# Substitutions in a minibinder against a clostridial FMN reductase-like protein

The target is an FMN reductase-like protein from Clostridia, or possibly one domain of it.

Target sequence: MGAIRQALQTLPAPVALIGAKDGDRHNITTVAWICQESGDPPQVMVSIAPQRFIHDMIVRSREFMVTVMGEGDEEAALFCGTKSGRDVDKVKELGLPTEPAEVIGVPRIKGALANLECRLVDSLVSGDHTIFVGKVVAATFLEGRRPLVWSRGKMGLL

Starting binder sequence: SSKYAKFFNSPAAQELIKRVEDIQDKDPNPDQAYVEQILESYKKKYPDDKEVERLVNFYLGNF

This is the structural model for those sequences.
Amino acid sequence: MGAIRQALQTLPAPVALIGAKDGDRHNITTVAWICQESGDPPQVMVSIAPQRFIHDMIVRSREFMVTVMGEGDEEAALFCGTKSGRDVDKVKELGLPTEPAEVIGVPRIKGALANLECRLVDSLVSGDHTIFVGKVVAATFLEGRRPLVWSRGKMGLL
Amino acid sequence: SSKYAKFFNSPAAQELIKRVEDIQDKDPNPDQAYVEQILESYKKKYPDDKEVERLVNFYLGNF
Repeated sequence: MGAIRQALQTLPAPVALIGAKDGDRHNITTVAWICQESGDPPQVMVSIAPQRFIHDMIVRSREFMVTVMGEGDEEAALFCGTKSGRDVDKVKELGLPTEPAEVIGVPRIKGALANLECRLVDSLVSGDHTIFVGKVVAATFLEGRRPLVWSRGKMGLL
Repeated sequence: SSKYAKFFNSPAAQELIKRVEDIQDKDPNPDQAYVEQILESYKKKYPDDKEVERLVNFYLGNF
């Protein structure tokens, strides 16, 4: 039990924000259980617990934004990973700069290492999480920013 | 000297994050079993504190 958890924590993972919009409510949350799962079409998967505020927002809107976190984003990643959108408007509290997305209705984060605009194409309930599969329909990126990596209870730079 | 205690209203959550930050600042590769024992002790001591719960989940990678 302890050994399995410790072994799983050695998997290096990206640090990302998942954004969703439900009516006028925009929420963001930090995830690490995310990766690309298809090249053609380009798709990502993200594993999200059903208890998270963002979960049902994705189910209802069928869209989500992936914001890849990088150098300088450590504060936002911790805040958005430890506060609930039920309790606080995280975008407003952090003063995160947003702008309209190219294709989907979820705002993107200005200046982020990358934003991936996703349409929900599939989902799977597995164990205590839902795996959401999103087709990437538009993106932004910045060269030169180092991505945040989560491993063994810590965020670090690649 | 906690960077992020300011985000929490719960004194227990403030104490927990300061303690984990202190351990991680003193040792770049801390014994994760030791960190997990601390996390579990706070979860047990403050079972109804949602900020403690969210911090424990974050440091265990369940966020």

All structures and outcomes here are computed predictions, not measurements.

## Round 1: Q24Y, Q32L, K50H and R54G

In the starting binder, Q24 hydrogen-bonds to the backbone of target G153, and Q32 to target Q9. Binder R54 lies against target T82 and forms a salt bridge with D87, while binder K50 has no lasting contact.

The modelled interface improves, and this design becomes the parent for further substitutions. Y24 rests on target G153 and K154 and hydrogen-bonds to the R152 backbone. L32 also meets R152, G54 only grazes the target, and H50 stays free. Better packing around the target's R152 loop may outweigh the lost polar contacts, though no single substitution can be credited.

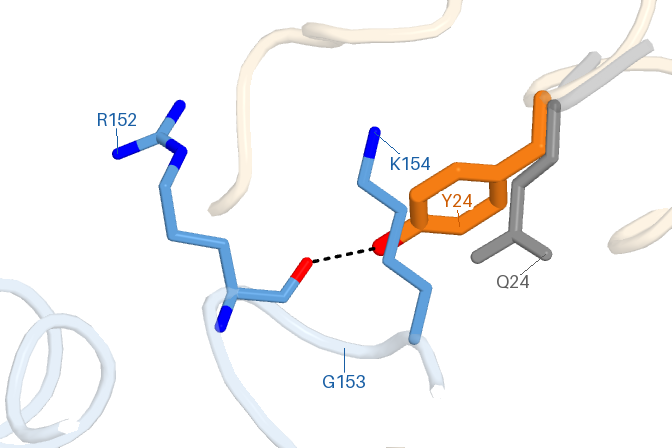
Q24Y beside target R152, G153 and K154, with the old side chain gray, the new one orange and target residues blue. These views use one predicted model apiece and draw its polar contacts as dashes; only those that persist from model to model count as bonds in the text.

## Round 2: F7E, E51I, F58S and L60H

The parent's F7 touches target E75, F79 and K83, and its E51 pairs with K83. F58 covers target L78, G81, T82, W150 and M155, whereas L60 skims target R5 and Q9.

The variant underperforms badly in silico and is dropped. It cannot be placed reliably on the target, so its contacts are unknown. Replacing two aromatic rings with polar groups plausibly removes too much hydrophobic packing.

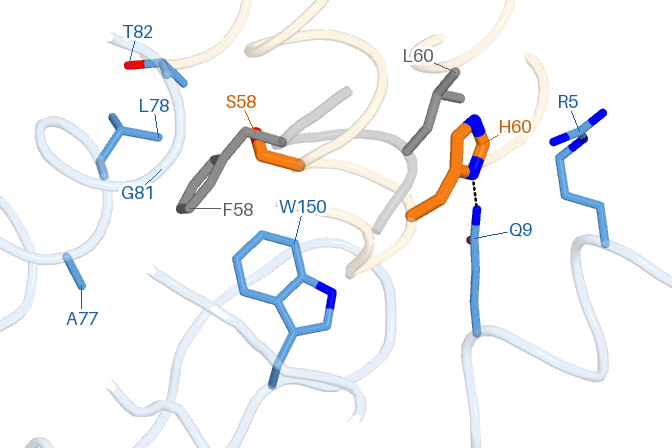
F58S and L60H with target R5, Q9, L78, T82 and W150.

## Round 3: K6R and L32T

Binder K6 forms a salt bridge with target E75, and binder L32 leans on target R152.

The modelled interface is essentially unchanged in quality, so the parent stays. R6 preserves the bridge, as expected when the positive charge is retained. T32 leaves R152 and brushes target Q6 and Q9, suggesting that the leucine's contact is dispensable or offset elsewhere.

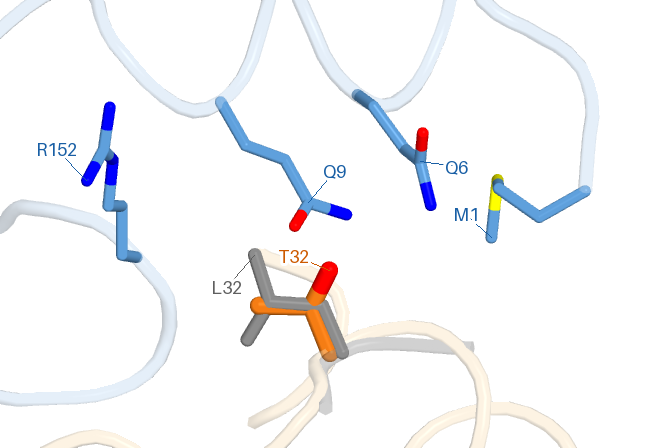
L32T with target M1, Q6, Q9 and R152.

## Round 4: Y4F and G61Y

Binder Y4 sits against target E75 and L78, while the backbone of binder G61 hydrogen-bonds to target W33.

The modelled interface deteriorates sharply, and neither substitution is kept. F4 retains the old contacts and adds target E74, but Y61 loses the W33 bond and hardly reaches the target. Position 61 is the likelier cause, since glycine permits backbone shapes that larger residues resist.

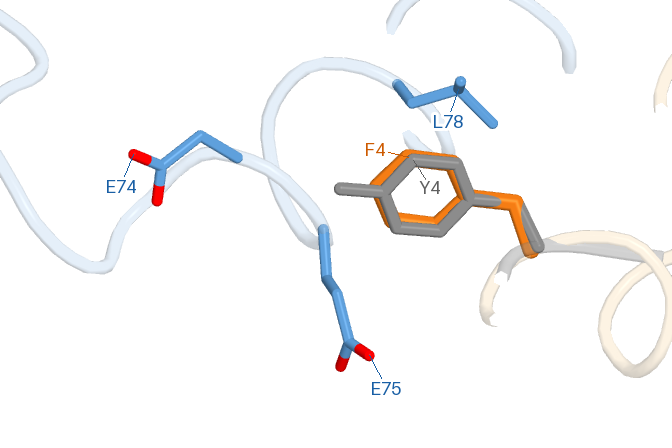
Y4F beside target E74, E75 and L78.

## Round 5: K6Y and Y24N

The parent's K6 pairs with target E75, and its Y24 spans target R152 to K154.

In silico, the variant roughly matches the parent, which is retained. Y6 trades the salt bridge for a hydrogen bond to E75. N24 touches only K154, which gains a backbone hydrogen bond from binder D27. These new bonds may compensate for the losses.

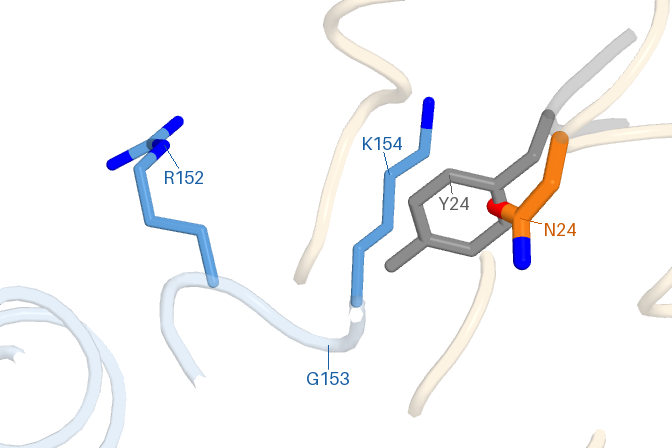
Y24N with target R152, G153 and K154.

## Round 6: Y24M and G54D

Binder Y24 bonds to the backbone of target R152, and G54, in the binder's third helix, lightly touches target G81 and T82.

This pair underperforms in silico and is discarded. M24 still covers target G153 and K154, but exchanges the R152 bond for a backbone bond to K154. D54 presses on T82. Its negative charge may be unwelcome near target D87, the partner of the original arginine.

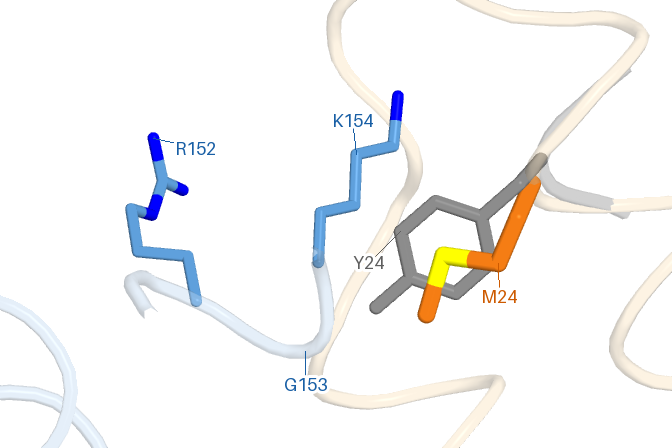
Y24M with target R152, G153 and K154.

## Round 7: L32F and E51P

In the parent, L32 contacts target R152 and E51 forms a salt bridge with target K83.

The modelled interface deteriorates, leaving the parent in place. F32 extends to target Q9 and G153, but P51 makes no stable contact. The missing bridge and proline's tendency to disturb helices could outweigh the extra packing.

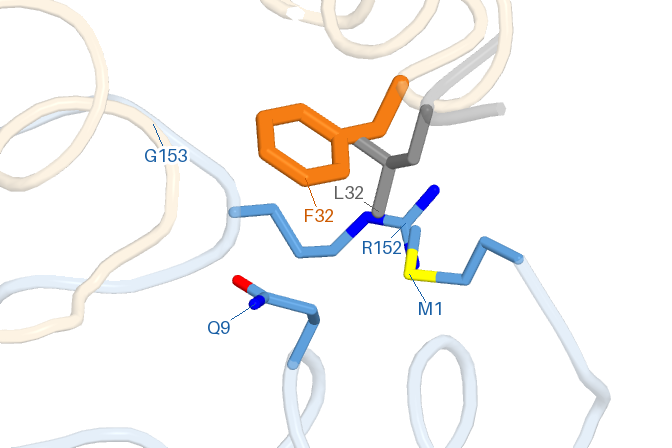
L32F among target M1, Q9, R152 and G153.

## Round 8: R19I and F58W

Binder R19 has no lasting target contact. Binder F58 lies between the target's helical L78, G81 and T82 and its strand residues W150 and M155.

The variant outperforms the parent in silico and replaces it. W58 keeps most of those neighbours, giving up W150 but reaching target T30 and A77. I19 remains off the interface, so the larger ring filling this mostly nonpolar site is the likely explanation, although it is not tested alone.

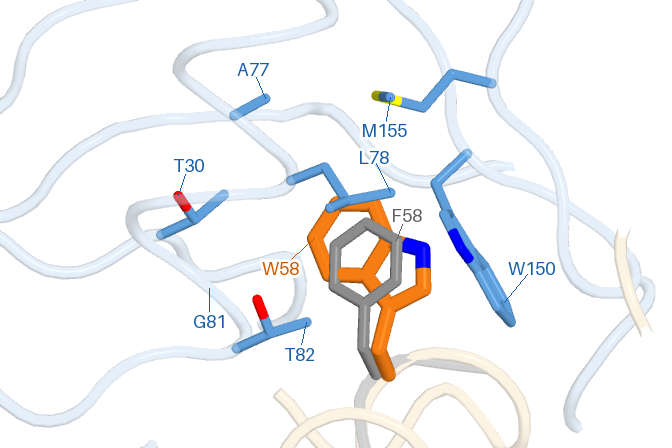
F58W among target T30, A77, L78, G81, T82, W150 and M155.

## Round 9: F8Y, Y59W, L60F and F63M

Binder F8 rests on target L78, T82 and K83, while binder Y59 and L60 make only glancing contacts. F63 nestles against target T30, V31, A32 and W150, with a backbone-to-backbone hydrogen bond to A32.

With these substitutions the modelled interface deteriorates, and none is carried forward. Y8 hydrogen-bonds to T82 but leaves L78; W59 engages target Q9 and G153, and F60 target R5. M63 keeps its packing partners, but its backbone bonds to target R52 instead of A32. The added contacts may not repay the loss of the terminal ring's fit.

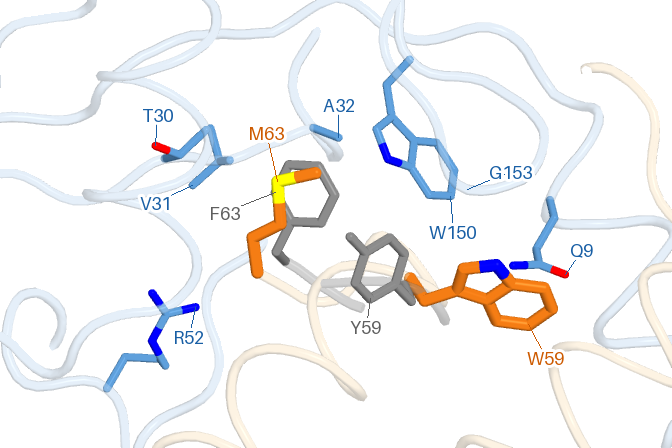
F63M and Y59W with target Q9, A32, R52, W150 and G153.

## Round 10: F8L and Y24L

Leucine replaces two binder rings: F8, on target L78, T82 and K83, and Y24, on target R152 to K154.

The design underperforms in silico and is set aside. L8 merely grazes K83. L24 gains a backbone bond to K154, but the R152 bond disappears, as does binder P28's bond to K154. Leucine may lack the reach needed at position 8.

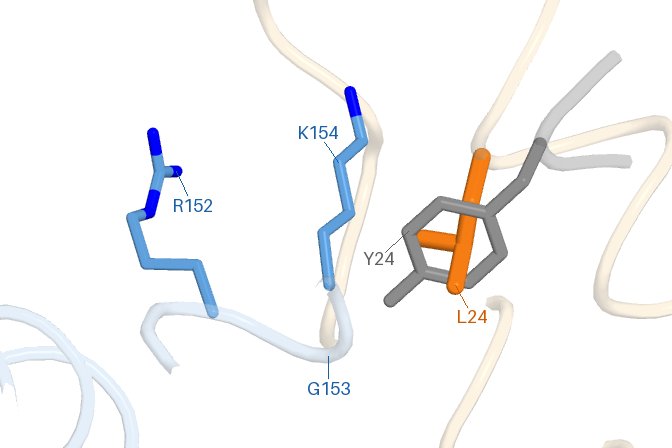
Y24L with target R152, G153 and K154.

## Round 11: L32E and N62A

In this parent, L32 touches target Q6, Q9 and R152, and N62 just reaches target W33.

The modelled interface deteriorates, so the parent stands. E32 retains only R152, without forming a salt bridge, while A62 remains marginal. Reduced packing at position 32 is a plausible cause; opposite charges do not pair simply because they are neighbours.

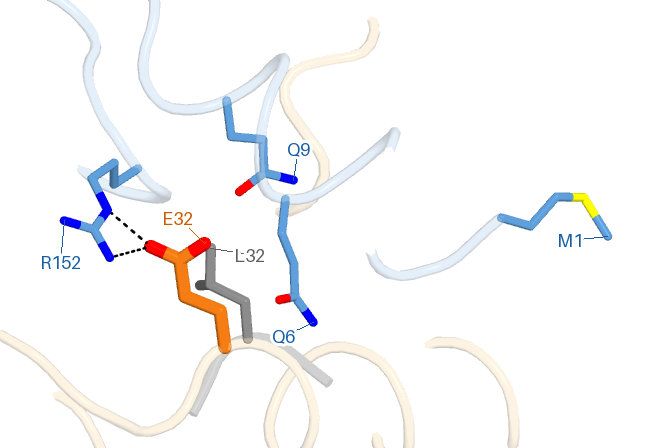
L32E with target M1, Q6, Q9 and R152.

## Round 12: Y24Q and G61F

Both old binder residues make hydrogen bonds, Y24 to the backbone of target R152 and G61 to target W33.

The variant underperforms in silico and is not kept. Q24 bonds to the backbone of target G153 instead. F61 spreads over target Q9, A13, A32, W33 and W150, yet loses the W33 bond, as Y61 did. Backbone geometry may matter more here than added surface.

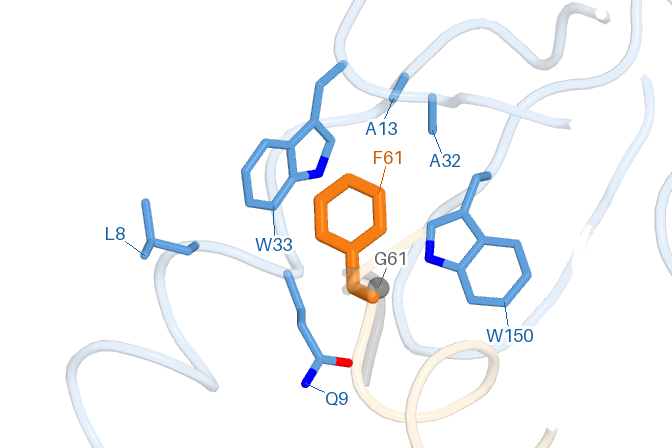
G61F among target Q9, A13, A32, W33 and W150.

## Round 13: F8I, N29W, L60M and F63L

Binder F8 covers target L78, T82 and K83, and binder N29 hydrogen-bonds to target R152. L60 is peripheral, while F63 occupies the target's T30, V31, A32 and W150 site.

The modelled interface deteriorates greatly, and the parent remains. W29 lies against R152 without the bond, and M60 engages target R5 and Q9. I8 loses steady contact, while L63 gives up T30 and the A32 backbone bond. The smaller branched side chains probably replace the two rings poorly.

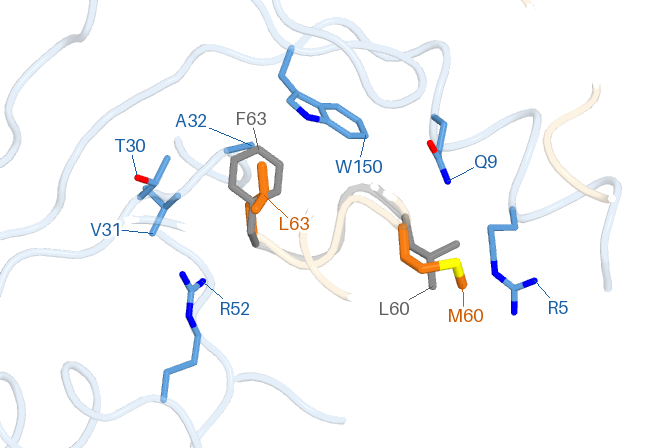
F63L and L60M with target R5, Q9, T30, V31, A32 and W150.

## Round 14: F7L and N62Q

Binder F7 lies on target E75 and F79 and makes a backbone hydrogen bond to K83. Binder N62 scarcely meets target W33.

The modelled interface improves, making this the new parent. L7 keeps those contacts and adds target L78, which binder F8 releases. Q62 settles against W33, and binder H50 now hydrogen-bonds to target D87. Leucine's fit against the target helix, glutamine's longer reach, or both could be responsible.

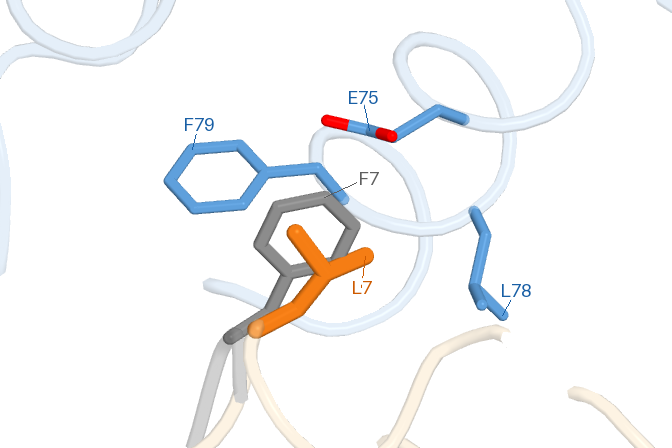
F7L beside target E75, L78 and F79.

## Round 15: F8I and F63W

The parent's F8 now touches target T82 and K83, and its F63 still contacts target T30 to A32 and W150.

This variant underperforms by a wide margin in silico and is dropped. I8 only skims K83. W63 keeps the same neighbours but loses the A32 backbone bond, and binder G61 loses its bond to target W33. The bulkier ring may displace the binder's tail, though F8I could also account for the decline.

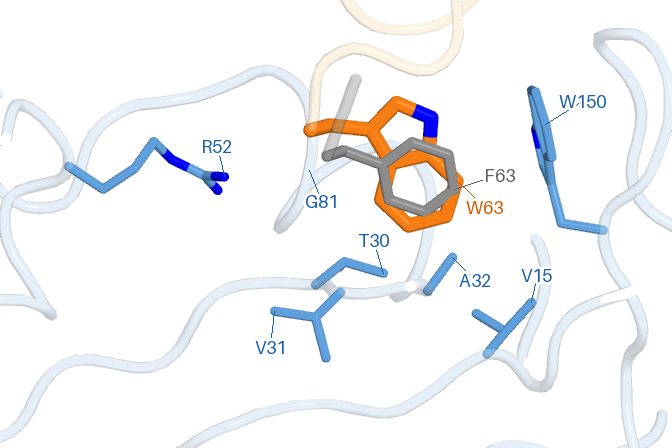
F63W among target T30, V31, A32 and W150.

## Round 16: F8E, E51N, L55V and L60I

Binder F8 and E51 both engage target K83, through packing and a salt bridge. L55 lightly touches target T82, and L60 target Q9 and W150.

The modelled interface deteriorates severely, so the parent is kept. N51 hydrogen-bonds to target D87 and the S84 backbone, V55 meets T82, and I60 engages target R5 and Q9. However, E8 makes little contact, binder Y4 leaves target E75 and L78, and binder L7 loses its K83 bond. A charge at position 8 may unseat the binder's N-terminal loop, compounding the lost salt bridge.

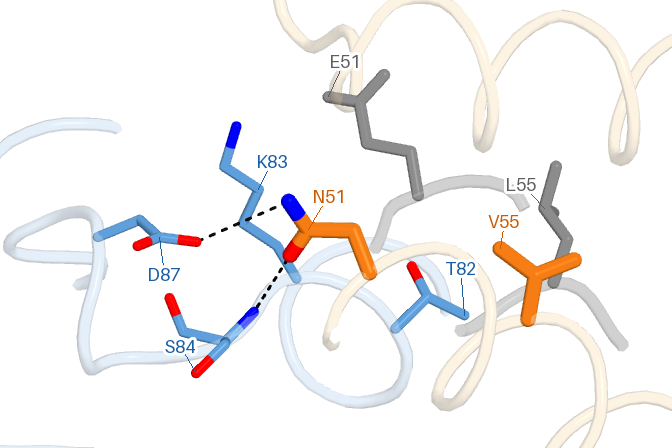
E51N and L55V with target T82, K83, S84 and D87.

## Round 17: Y24Q and G54R

These substitutions restore two starting residues. In the parent, Y24 spans target R152 to K154, and G54 grazes target G81 and T82.

The variant heavily underperforms in silico and is discarded. Q24 bonds to the backbone of target G153 rather than R152. R54 regains its salt bridge with target D87, but binder H50 loses its D87 bond and binder P30 its R152 bond. This suggests that Y24, G54 or both matter, and that a salt bridge need not repay the contacts lost around it.

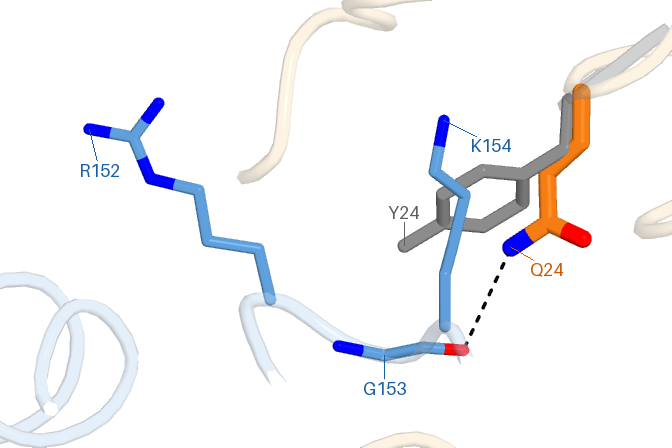
Y24Q with target R152, G153 and K154.

## The final design

The best design is the one from round 14, which far outperforms the start in silico and has a confidently predicted interface. It carries F7L, R19I, Q24Y, Q32L, K50H, R54G, F58W and N62Q.

Final binder sequence: SSKYAKLFNSPAAQELIKIVEDIYDKDPNPDLAYVEQILESYKKKYPDDHEVEGLVNWYLGQF

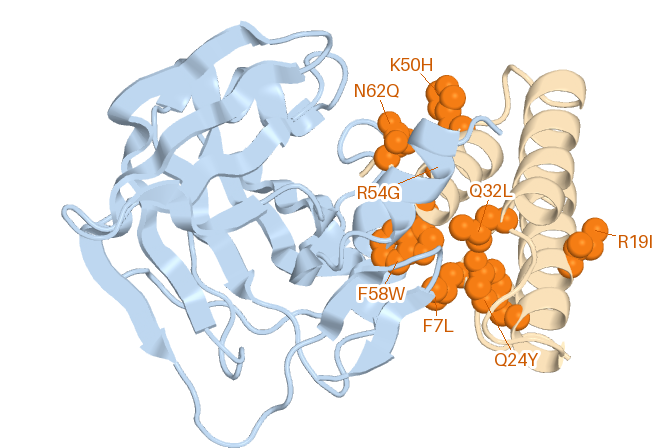
The final complex, with the target pale blue, the binder pale orange and side chains that differ from the start as orange spheres.

## What this target wants from a binder

Because substitutions always come in groups here, preferences at single positions are inferences. The predictions favor three aromatic anchors on the binder: W58 between the target's A77 to T82 stretch and its T30 and M155; F63 against target T30 to A32 and W150; and F8 on target T82 and K83. Binder Y4 and L7 add packing around target E75 and L78.

At the target's R152 to K154 segment, the predictions favor binder Y24 with L32, although variants containing N24 or T32 hold level. They also favor an acidic E51 opposite target K83, a small G54, and G61 with Q62 at target W33. Binder position 6 appears tolerant.

The predictions disfavor replacing F8 or F63, putting a small polar residue at 58, adding a ring at 61, or placing a charge at 54 or an acid at 32. Extra bulk appears useful at 58, whereas in the binder's tail the favored residues are those that preserve the backbone hydrogen bonds to target A32 and W33.